Side-chain swaps in a minibinder against a DUF1428 protein

A serine set between two aspartates, where a helix gives way to a short loop, marks the site examined here on a DUF1428 domain-containing protein from Bacillaceae. A 77-residue minibinder addressed this site with two helices. All structures and binding effects below were computed, and only experiments could confirm them.

Target sequence: MAHLLVYLYKIKPEAKEKFLEISAKTNKKFQEYGGVTEQIFKLSPSSKNYGISLIPEKLDVKEDEELWIGLLHFQSEEHVRITMEDFDSDKEVNELLNEFVAHVAPLDHILFGEFVSEHTTIKR

Starting binder: SRRERAERRVRKLYDNYVDLVERYEAQRAAVASGADASPEAKQYLATLEKMVDGIDYKLQEAIEALEEAIEDEENAQ

This is the structural model for those sequences.
Amino acid sequence: MAHLLVYLYKIKPEAKEKFLEISAKTNKKFQEYGGVTEQIFKLSPSSKNYGISLIPEKLDVKEDEELWIGLLHFQSEEHVRITMEDFDSDKEVNELLNEFVAHVAPLDHILFGEFVSEHTTIKR
Amino acid sequence: SRRERAERRVRKLYDNYVDLVERYEAQRAAVASGADASPEAKQYLATLEKMVDGIDYKLQEAIEALEEAIEDEENAQ
């Protein structure tokens, strides 16, 4: 079953450059340990009204903040486990997290969820 | 081996834990002495405390996994 790890980041615009710098370095480690890349997107300004709630409204994103999403695609639960065991214990990754909380945003501005695909992949 | 990987994970997490505790203690001293008493410095200190708690939890889990790996090897002999 495919696994999708989702990170939501509330970032002030003045911290954007540092955020992206750390993200690029973090992705080198994801490549090293799991052969995966966190795909980073900034929330697009949108006025579309579909009658459903908007993410920034529910996450209390401030007017002086930007919302970013990071997506990590894994092939299985085991792929996540092997990758994250090495990633979470890496010294340089620990330093990048310290740098993030010192210069970008506090930890409570990062939201995390892990999603599991409930469908069968068909090869052609 | 499973045991060797568990041992390596414990060592790496322990080294990170020690480093993070040192950062926490340095920041705590700076705030307490007034060398860095800004609201930002106090928020950073609170964040470091949470990070120490988080890595301590991961380290405890890693130690338990190592104990299980050692026990499994001994039972297989």
């Amino acid at each position: 079953m495919a696994h999708l790890l989702v990170y939501l980041y509330k970032i002030k615009p003045e911290a954007k450059e540092k955020f992206l710098e750390i993200s690029a370095k973090t992705n080198k480690k994801f490549q090293e340990y799991g052969g995966v890349t966190e795909q980073i997107f900034k929330l697009s300004p949108s006025s579309k009204n579909y009658g459903i709630s908007l993410i920034p409204e529910k996450l209390d994103v401030k007017e002086d903040e930007e919302l970013w999403i990071g997506l990590l695609h894994f092939q299985s639960e085991e792929h996540v486990r092997i990758t994250m065991e090495d990633f979470d214990s890496d010294k340089e990754v620990n330093e990048l997290l310290n740098e993030f909380v010192a210069h970008v945003a506090p930890l409570d501005h990062i939201l995390f969820g892990e999603f599991v695909s409930e469908h069968t992949t068909i090869k052609r | 081996s499973r045991r060797e990987r568990a041992e390596r994970r414990v060592r790496k997490l322990y080294d990170n834990y020690v480093d993070l505790v040192e950062r926490y203690e340095a920041q705590r001293a700076a705030v307490a002495s007034g060398a860095d008493a800004s609201p930002e410095a106090k928020q950073y200190l609170a964040t470091l405390e949470k990070m120490v708690d988080g890595i301590d939890y991961k380290l405890q889990e890693a130690i338990e996994a190592l104990e299980e790996a050692i026990e499994d090897e001994e039972n297989a002999q």

Each trial altered the best design so far, called the parent. Swapped residues always belong to the binder, and the partners they touched belong to the target unless stated otherwise.

Trial 1 combined Arg5Met and Asn16Ser in the first helix with Leu48Asp in the second. Asn16 had hydrogen-bonded to the Ser89 backbone and rested against Asn94, Leu48 had grazed Asn98, and Arg5 had no lasting partner. The variant was predicted to underperform the parent by far. It could not be placed reliably on the target, and no single swap could be blamed.

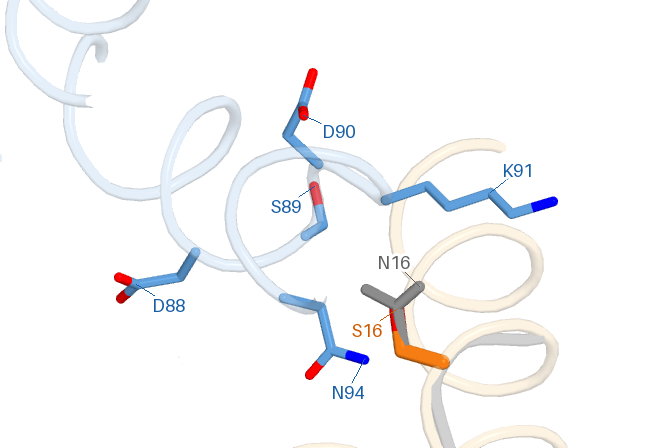
Asn16Ser superposed on the parent's pose near target Ser89 and Asn94, with the old side chain in gray, the new one in orange and target residues in blue. Throughout, dashed lines are the polar contacts of just the one model drawn; only those that persist from model to model count as bonds in the text.

Trial 2 made Arg9Lys in the first helix, where arginine lay against Glu85 and hydrogen-bonded to its backbone. The swap was predicted to reduce affinity sharply, and no dependable binding mode emerged. Since lysine kept the charge, the reach or hydrogen-bonding geometry of arginine probably mattered.

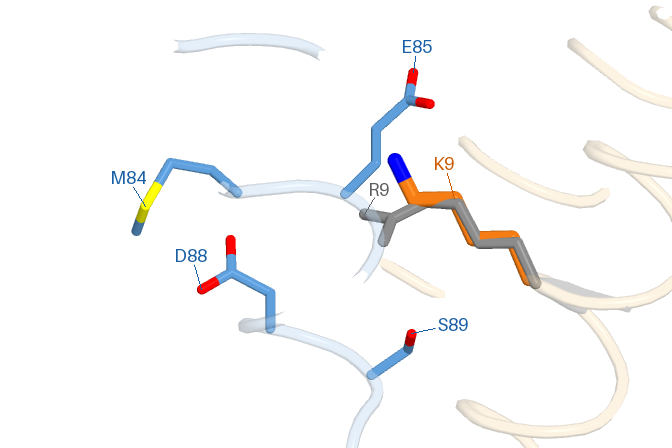
Arg9Lys superposed on the parent's pose near target Glu85 and Asp88.

Trial 3 joined Arg9Met, Lys12Arg and Tyr44Met. Arg9 had engaged Glu85, Lys12 in the first helix had leaned on Ser89, and Tyr44 in the second had covered Val101 and Ala102. For predicted binding, the set was very harmful. The complex was too uncertain to read, though losing Arg9 may again have contributed.

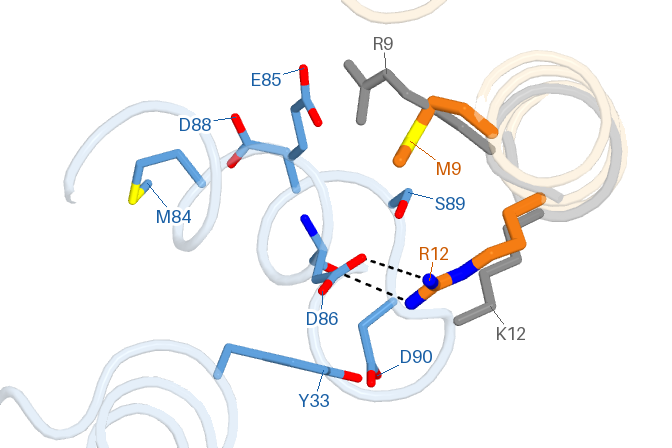
Lys12Arg and Arg9Met near target Glu85, Asp86 and Ser89.

Trial 4 introduced Asn16His, replacing the amide bonded to the Ser89 backbone. The computed result was a large regression from the parent, without a trustworthy pose. A rigid ring may have been unable to reproduce that hydrogen bond in the space available.

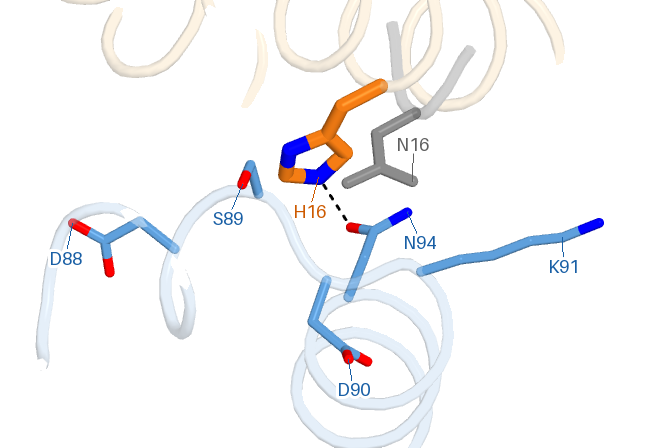
Asn16His near target Ser89, Asp90 and Asn94.

Trial 5 made Tyr44Glu, Thr47Ile and Met51Lys along the second helix. All three original residues touched Val101; Tyr44 also met Ala102, and Met51 met Leu97, Asn98 and Leu107. The variant was expected to bind far less avidly than the parent. Its placement was unresolved, but adding charges at positions 44 and 51 plausibly spoiled their fit to this largely nonpolar patch.

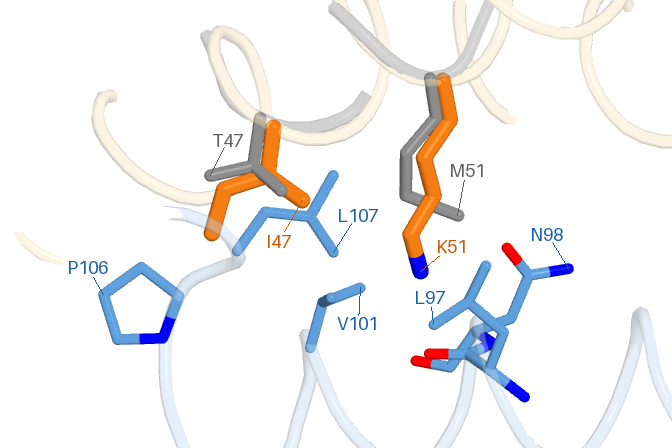
Met51Lys and Thr47Ile superposed on the parent's pose near target Leu97, Val101 and Leu107.

Trial 6 tested Arg23Gln, further along the first helix, where arginine lay against Asn98. The variant was predicted to bind less strongly. Gln23 hydrogen-bonded to Asn98, and binder Asp19 gained a salt bridge with Lys91, so the contacts did not readily explain the decline. A larger side chain may have covered Asn98 better.

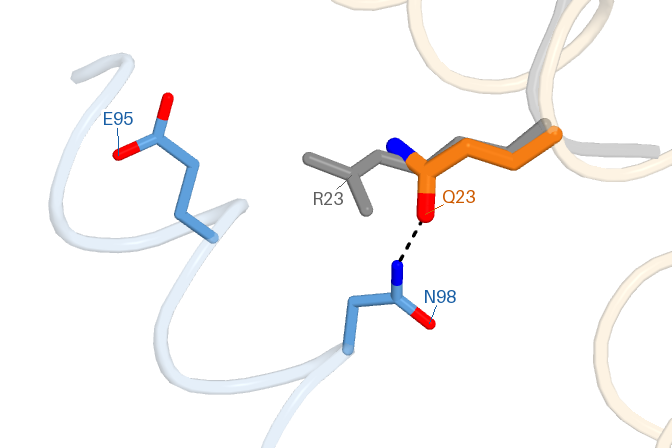
Arg23Gln near target Glu95 and Asn98.

Trial 7 assessed Thr47Asp, at a threonine that touched Val101. In the prediction, this binder far outperformed the parent and took its place. Asp47 kept the Val101 contact, reached Pro106 and Leu107, and hydrogen-bonded to the Leu107 backbone. Binder Lys50 settled against Leu107 as Met51 left it, and Lys58 nestled against Asp88. A carboxylate is a good acceptor for an exposed backbone NH, and this bond probably anchored the helix at the edge of the nonpolar patch.

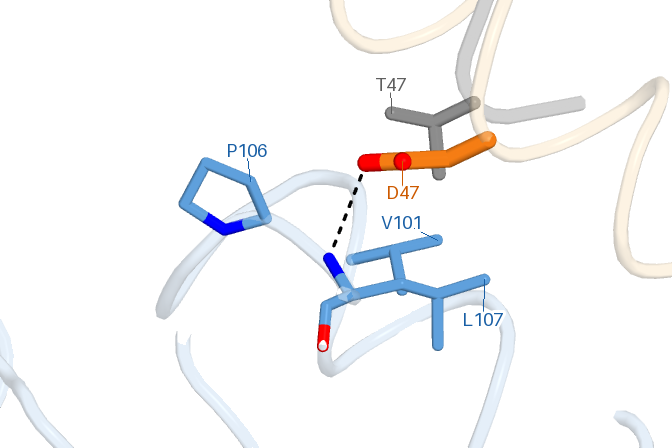
Thr47Asp near target Val101, Pro106 and Leu107.

Trial 8 combined Asn16Ser, Tyr44Leu and Lys58Met. Asn16 had bonded to the Ser89 backbone, Tyr44 had covered Val101 and Ala102 and here also bonded to Asn98, and Lys58 in the second helix had formed a salt bridge with Asp88. The set was predicted to reduce affinity greatly. Ser16 only skimmed the target, Leu44 retained just Val101, and Met58 touched Asp88 without a charge to pair with it. Each swap removed a polar interaction, and any of them could have contributed.

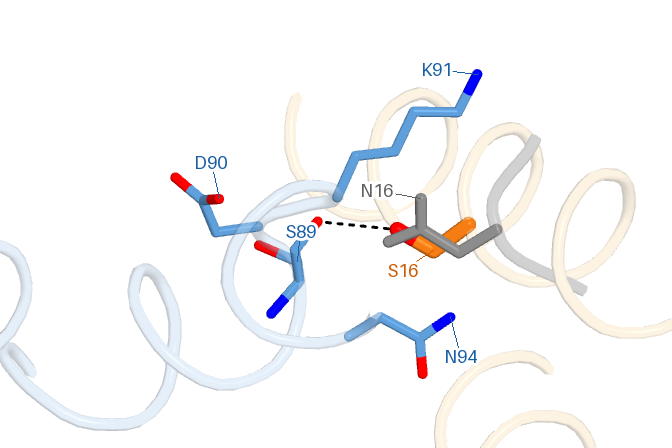
Asn16Ser near target Ser89, Asp90, Lys91 and Asn94.

Trial 9 made Arg23Tyr. In this parent, the arginine lay against Asn98 and formed a salt bridge with Glu95. For modelled binding, the swap was beneficial, and it was carried forward. Tyr23 gave up the salt bridge but stayed against Asn98, while binder Asn16 gained a hydrogen bond to the Asp90 backbone. Taken with the glutamine result, this suggested that a broad surface against Asn98 counted for more than charge or a hydrogen bond.

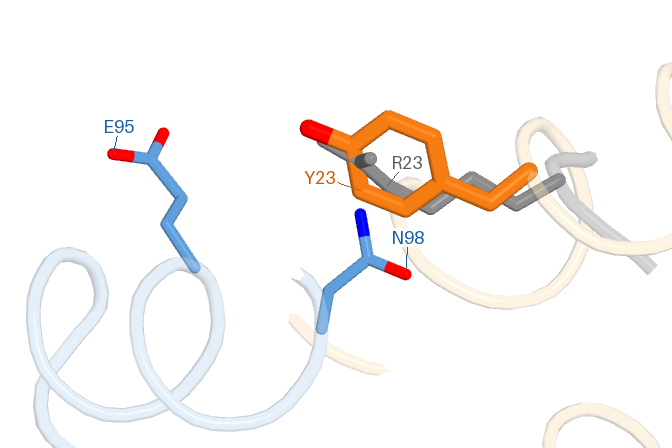
Arg23Tyr near target Glu95 and Asn98.

Trial 10 brought together Lys12Arg, Asp15Glu and Leu20Val in the first helix. Lys12 had leaned on Ser89, Asp15 had no regular partner, and Leu20 had brushed Asn94. The computed result was an improvement on the parent, and all three swaps were kept. Arg12 still touched Ser89, but also formed salt bridges with Asp86 and Asp90 and hydrogen bonds to Tyr33 and the backbones of Asp86 and Ser89. Binder Arg8 paired with Asp86, whereas Glu15 and Val20 added no contacts. The guanidinium group, able to donate hydrogen bonds in several directions, seemed well suited to this acidic spot, although the trial did not isolate it.

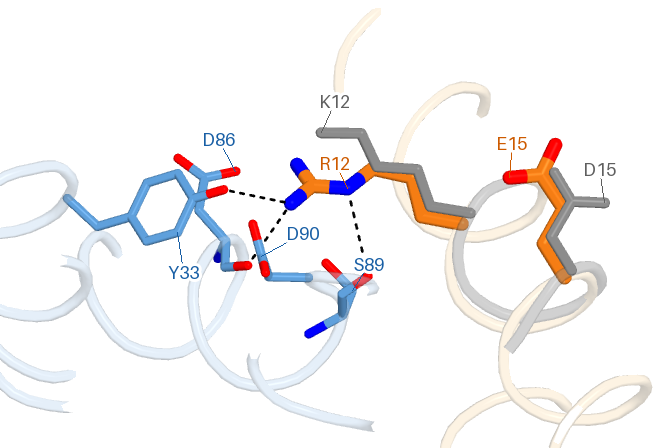
Lys12Arg and Asp15Glu near target Tyr33, Asp86, Ser89 and Asp90.

Trial 11 tested Arg8Asn, at the arginine paired with Asp86. The variant was expected to bind about as well as the parent, which was retained. Asn8 made no persistent contact. The salt bridge was apparently dispensable, perhaps because binder Arg12 already engaged the same aspartate.

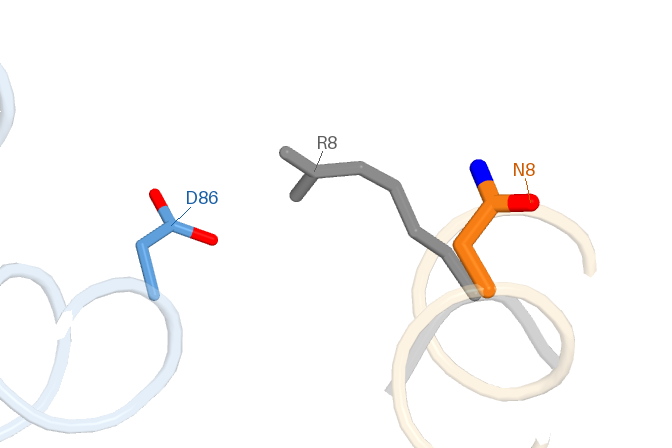
Arg8Asn near target Asp86.

Trial 12 combined Arg5Tyr, Gln43Ile and Tyr44Met. Arg5 had grazed Glu85, Gln43 in the second helix had touched Pro106, and Tyr44 had bonded to Asn98 while covering Val101 and Ala102. The variant was predicted to bind much less strongly. Tyr5 hydrogen-bonded to Glu85, and Ile43 and Met44 kept the nonpolar contacts, but the bond to Asn98 disappeared and binder Lys50 left Leu107. Loss of the tyrosine at position 44 was a plausible cause, though it was never tested alone.

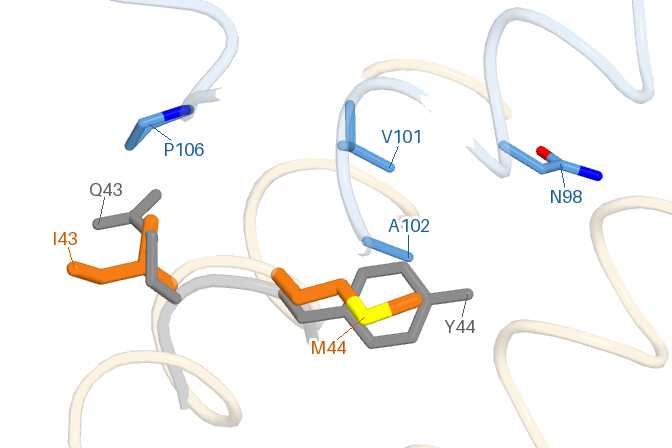
Tyr44Met and Gln43Ile near target Asn98, Val101, Ala102 and Pro106.

Trial 13 assessed Asn16Met, at an asparagine now bonded to the backbones of both Ser89 and Asp90. The modelled binder underperformed the parent. Met16 lay against Ser89, Asp90 and Asn94 but made no hydrogen bonds, suggesting that filling the space was not enough beside these polar backbone groups.

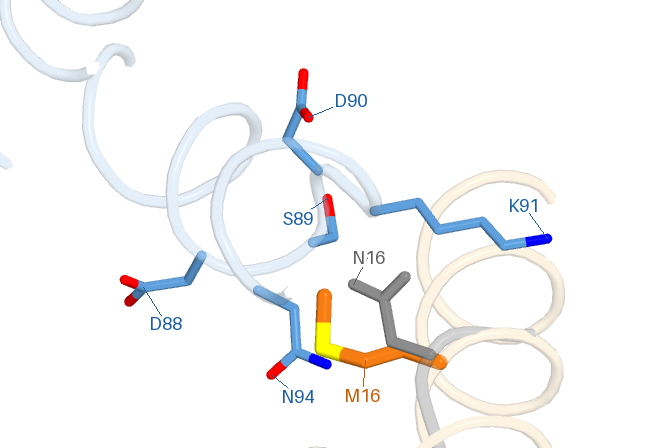
Asn16Met near target Ser89, Asp90 and Asn94.

Trial 14 made Arg12Tyr, replacing the arginine that linked Tyr33, Asp86, Ser89 and Asp90. The swap was predicted to reduce affinity. Tyr12 only rested on Ser89, and binder Arg8 lost its salt bridge with Asp86. Because that bridge had appeared dispensable, the missing polar network of Arg12 was the likelier cause.

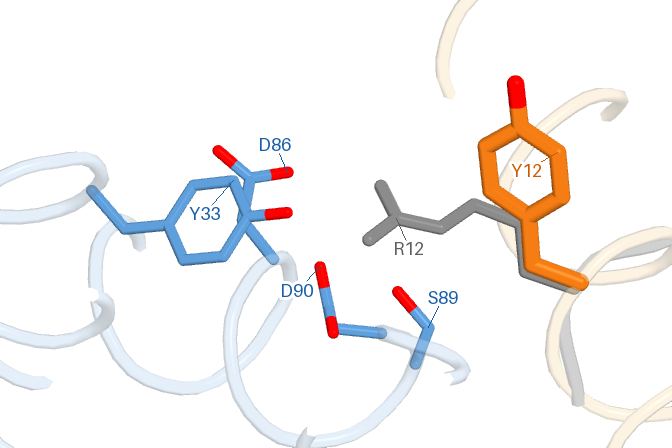
Arg12Tyr near target Tyr33, Asp86, Ser89 and Asp90.

Trial 15 joined Arg12His, Asn16Gln and Met51Leu. Arg12 and Asn16 had gripped the region around Ser89, and Met51 had touched Leu97, Asn98 and Val101. For predicted binding, the combination was strongly harmful. His12 hardly reached Ser89, Gln16 bonded to the backbone of Ser89 but not Asp90, and Leu51 kept Leu97 while trading its other partners for Leu107. Binder Arg8 lost Asp86, and Asp19 moved away from the like charge of Glu95. That relief presumably could not offset the losses, which could not be apportioned among the swaps.

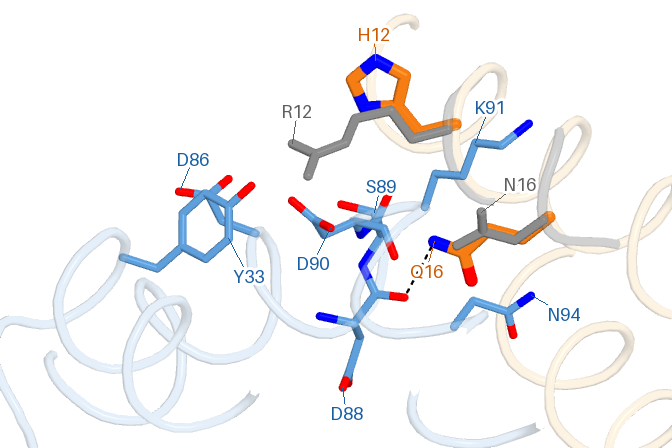
Asn16Gln and Arg12His near target Asp86, Ser89, Asp90 and Asn94.

Trial 16 tested Arg5His near the start of the first helix, where arginine made only glancing contact with Glu85. The computed result was essentially no change from the parent, and the swap was not adopted. His5 hydrogen-bonded to Glu85, but such a peripheral bond probably gained little over bonding to water.

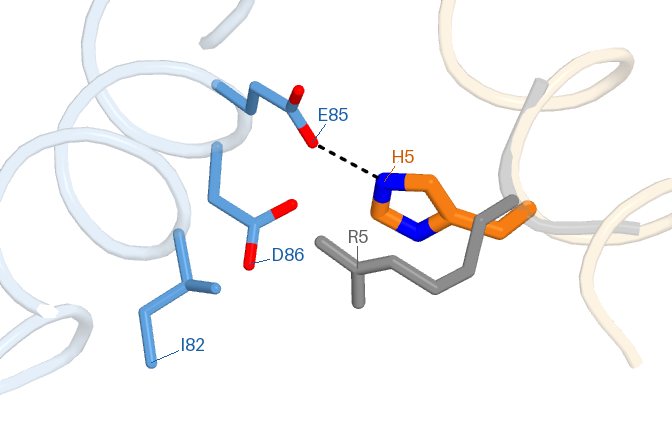
Arg5His near target Glu85 and Asp86.

Trial 17 made Asn16Gln alone, lengthening by a methylene the side chain bonded to the Ser89 and Asp90 backbones. The variant was expected to bind far less avidly than the parent. Gln16 bonded to the backbones of Asp88, Ser89 and Asp90, yet in the second helix Asp47 lost Val101 and Lys58 no longer lay snugly against Asp88. The longer amide may have satisfied its partners only by shifting the whole binder.

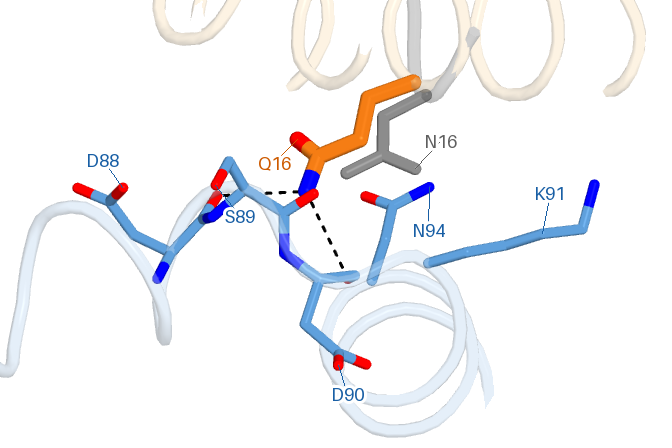
Asn16Gln near target Asp88, Ser89, Asp90 and Asn94.

Trial 18 introduced Arg12Phe at the arginine paired with Asp86 and Asp90. The variant was predicted to bind less strongly. Like tyrosine, Phe12 kept only the Ser89 contact, and binder Arg8 again lost Asp86. A neutral ring apparently could not replace a charged hydrogen-bond donor here.

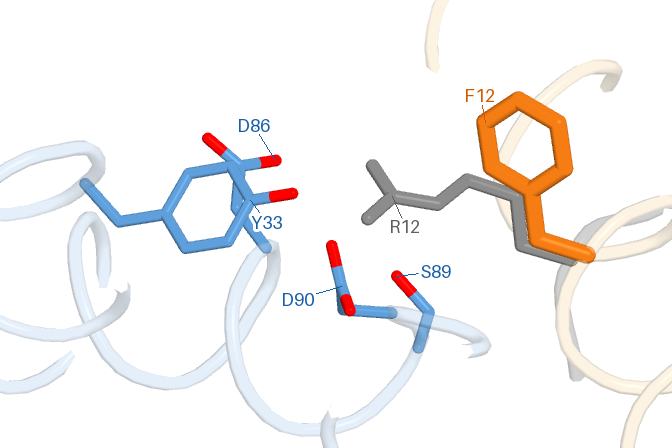
Arg12Phe near target Tyr33, Asp86, Ser89 and Asp90.

Trial 19 assessed Leu48Arg, Ile55Asp and Lys58Glu in the second helix. Leu48 and Ile55 had lightly touched Asn98 and Asn94, respectively, and Lys58 had paired with Asp88. The binder was predicted to underperform the parent by a wide margin, and no credible complex was obtained. Glu58 may have repelled Asp88, and charges at positions 48 and 55 may have disturbed the binder's own packing.

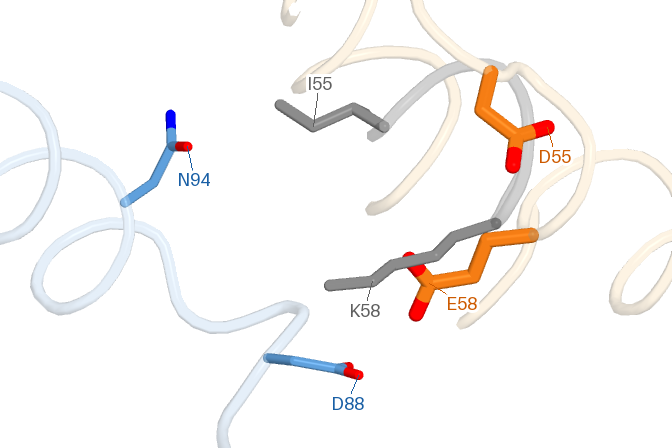
Lys58Glu and Ile55Asp superposed on the parent's pose near target Asp88 and Asn94.

The best design overall came from trial 10 and carried Lys12Arg, Asp15Glu, Leu20Val, Arg23Tyr and Thr47Asp. It was predicted to bind far better than the starting design, with a confidently modelled interface.

Final binder: SRRERAERRVRRLYENYVDVVEYYEAQRAAVASGADASPEAKQYLADLEKMVDGIDYKLQEAIEALEEAIEDEENAQ

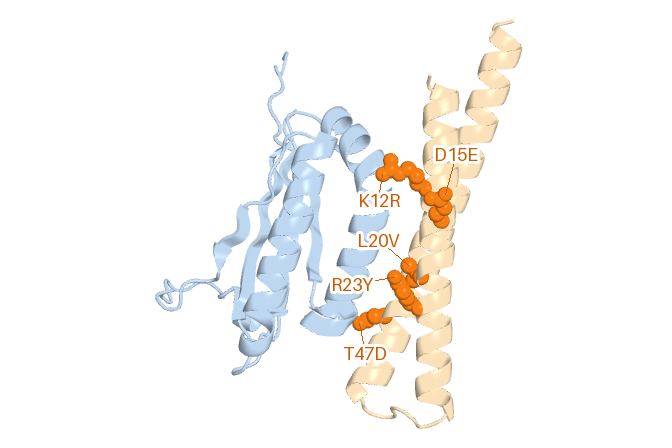
The whole final complex, with the target in pale blue, the binder in pale orange and side chains that differ from the start as orange spheres.

Against the target's acidic stretch from Glu85 to Asp90, the predictions favored precisely sized hydrogen-bond donors: arginine at binder positions 9 and 12 and asparagine at 16. Further along the site, they favored tyrosine at 23 against Asn98 and aspartate at 47 to engage the Leu107 backbone. Tyr44 and Met51 over the Val101 patch, and Lys58 opposite Asp88, also appeared worth keeping, although they were changed only in combinations. Positions 5 and 8 tolerated the single swaps tried. The predictions argued against lysine at 9, aromatic rings at 12, glutamine at 23 and every replacement tried at 16, and more tentatively against new charges at 44, 48, 51 and 55 or an acid facing Asp88.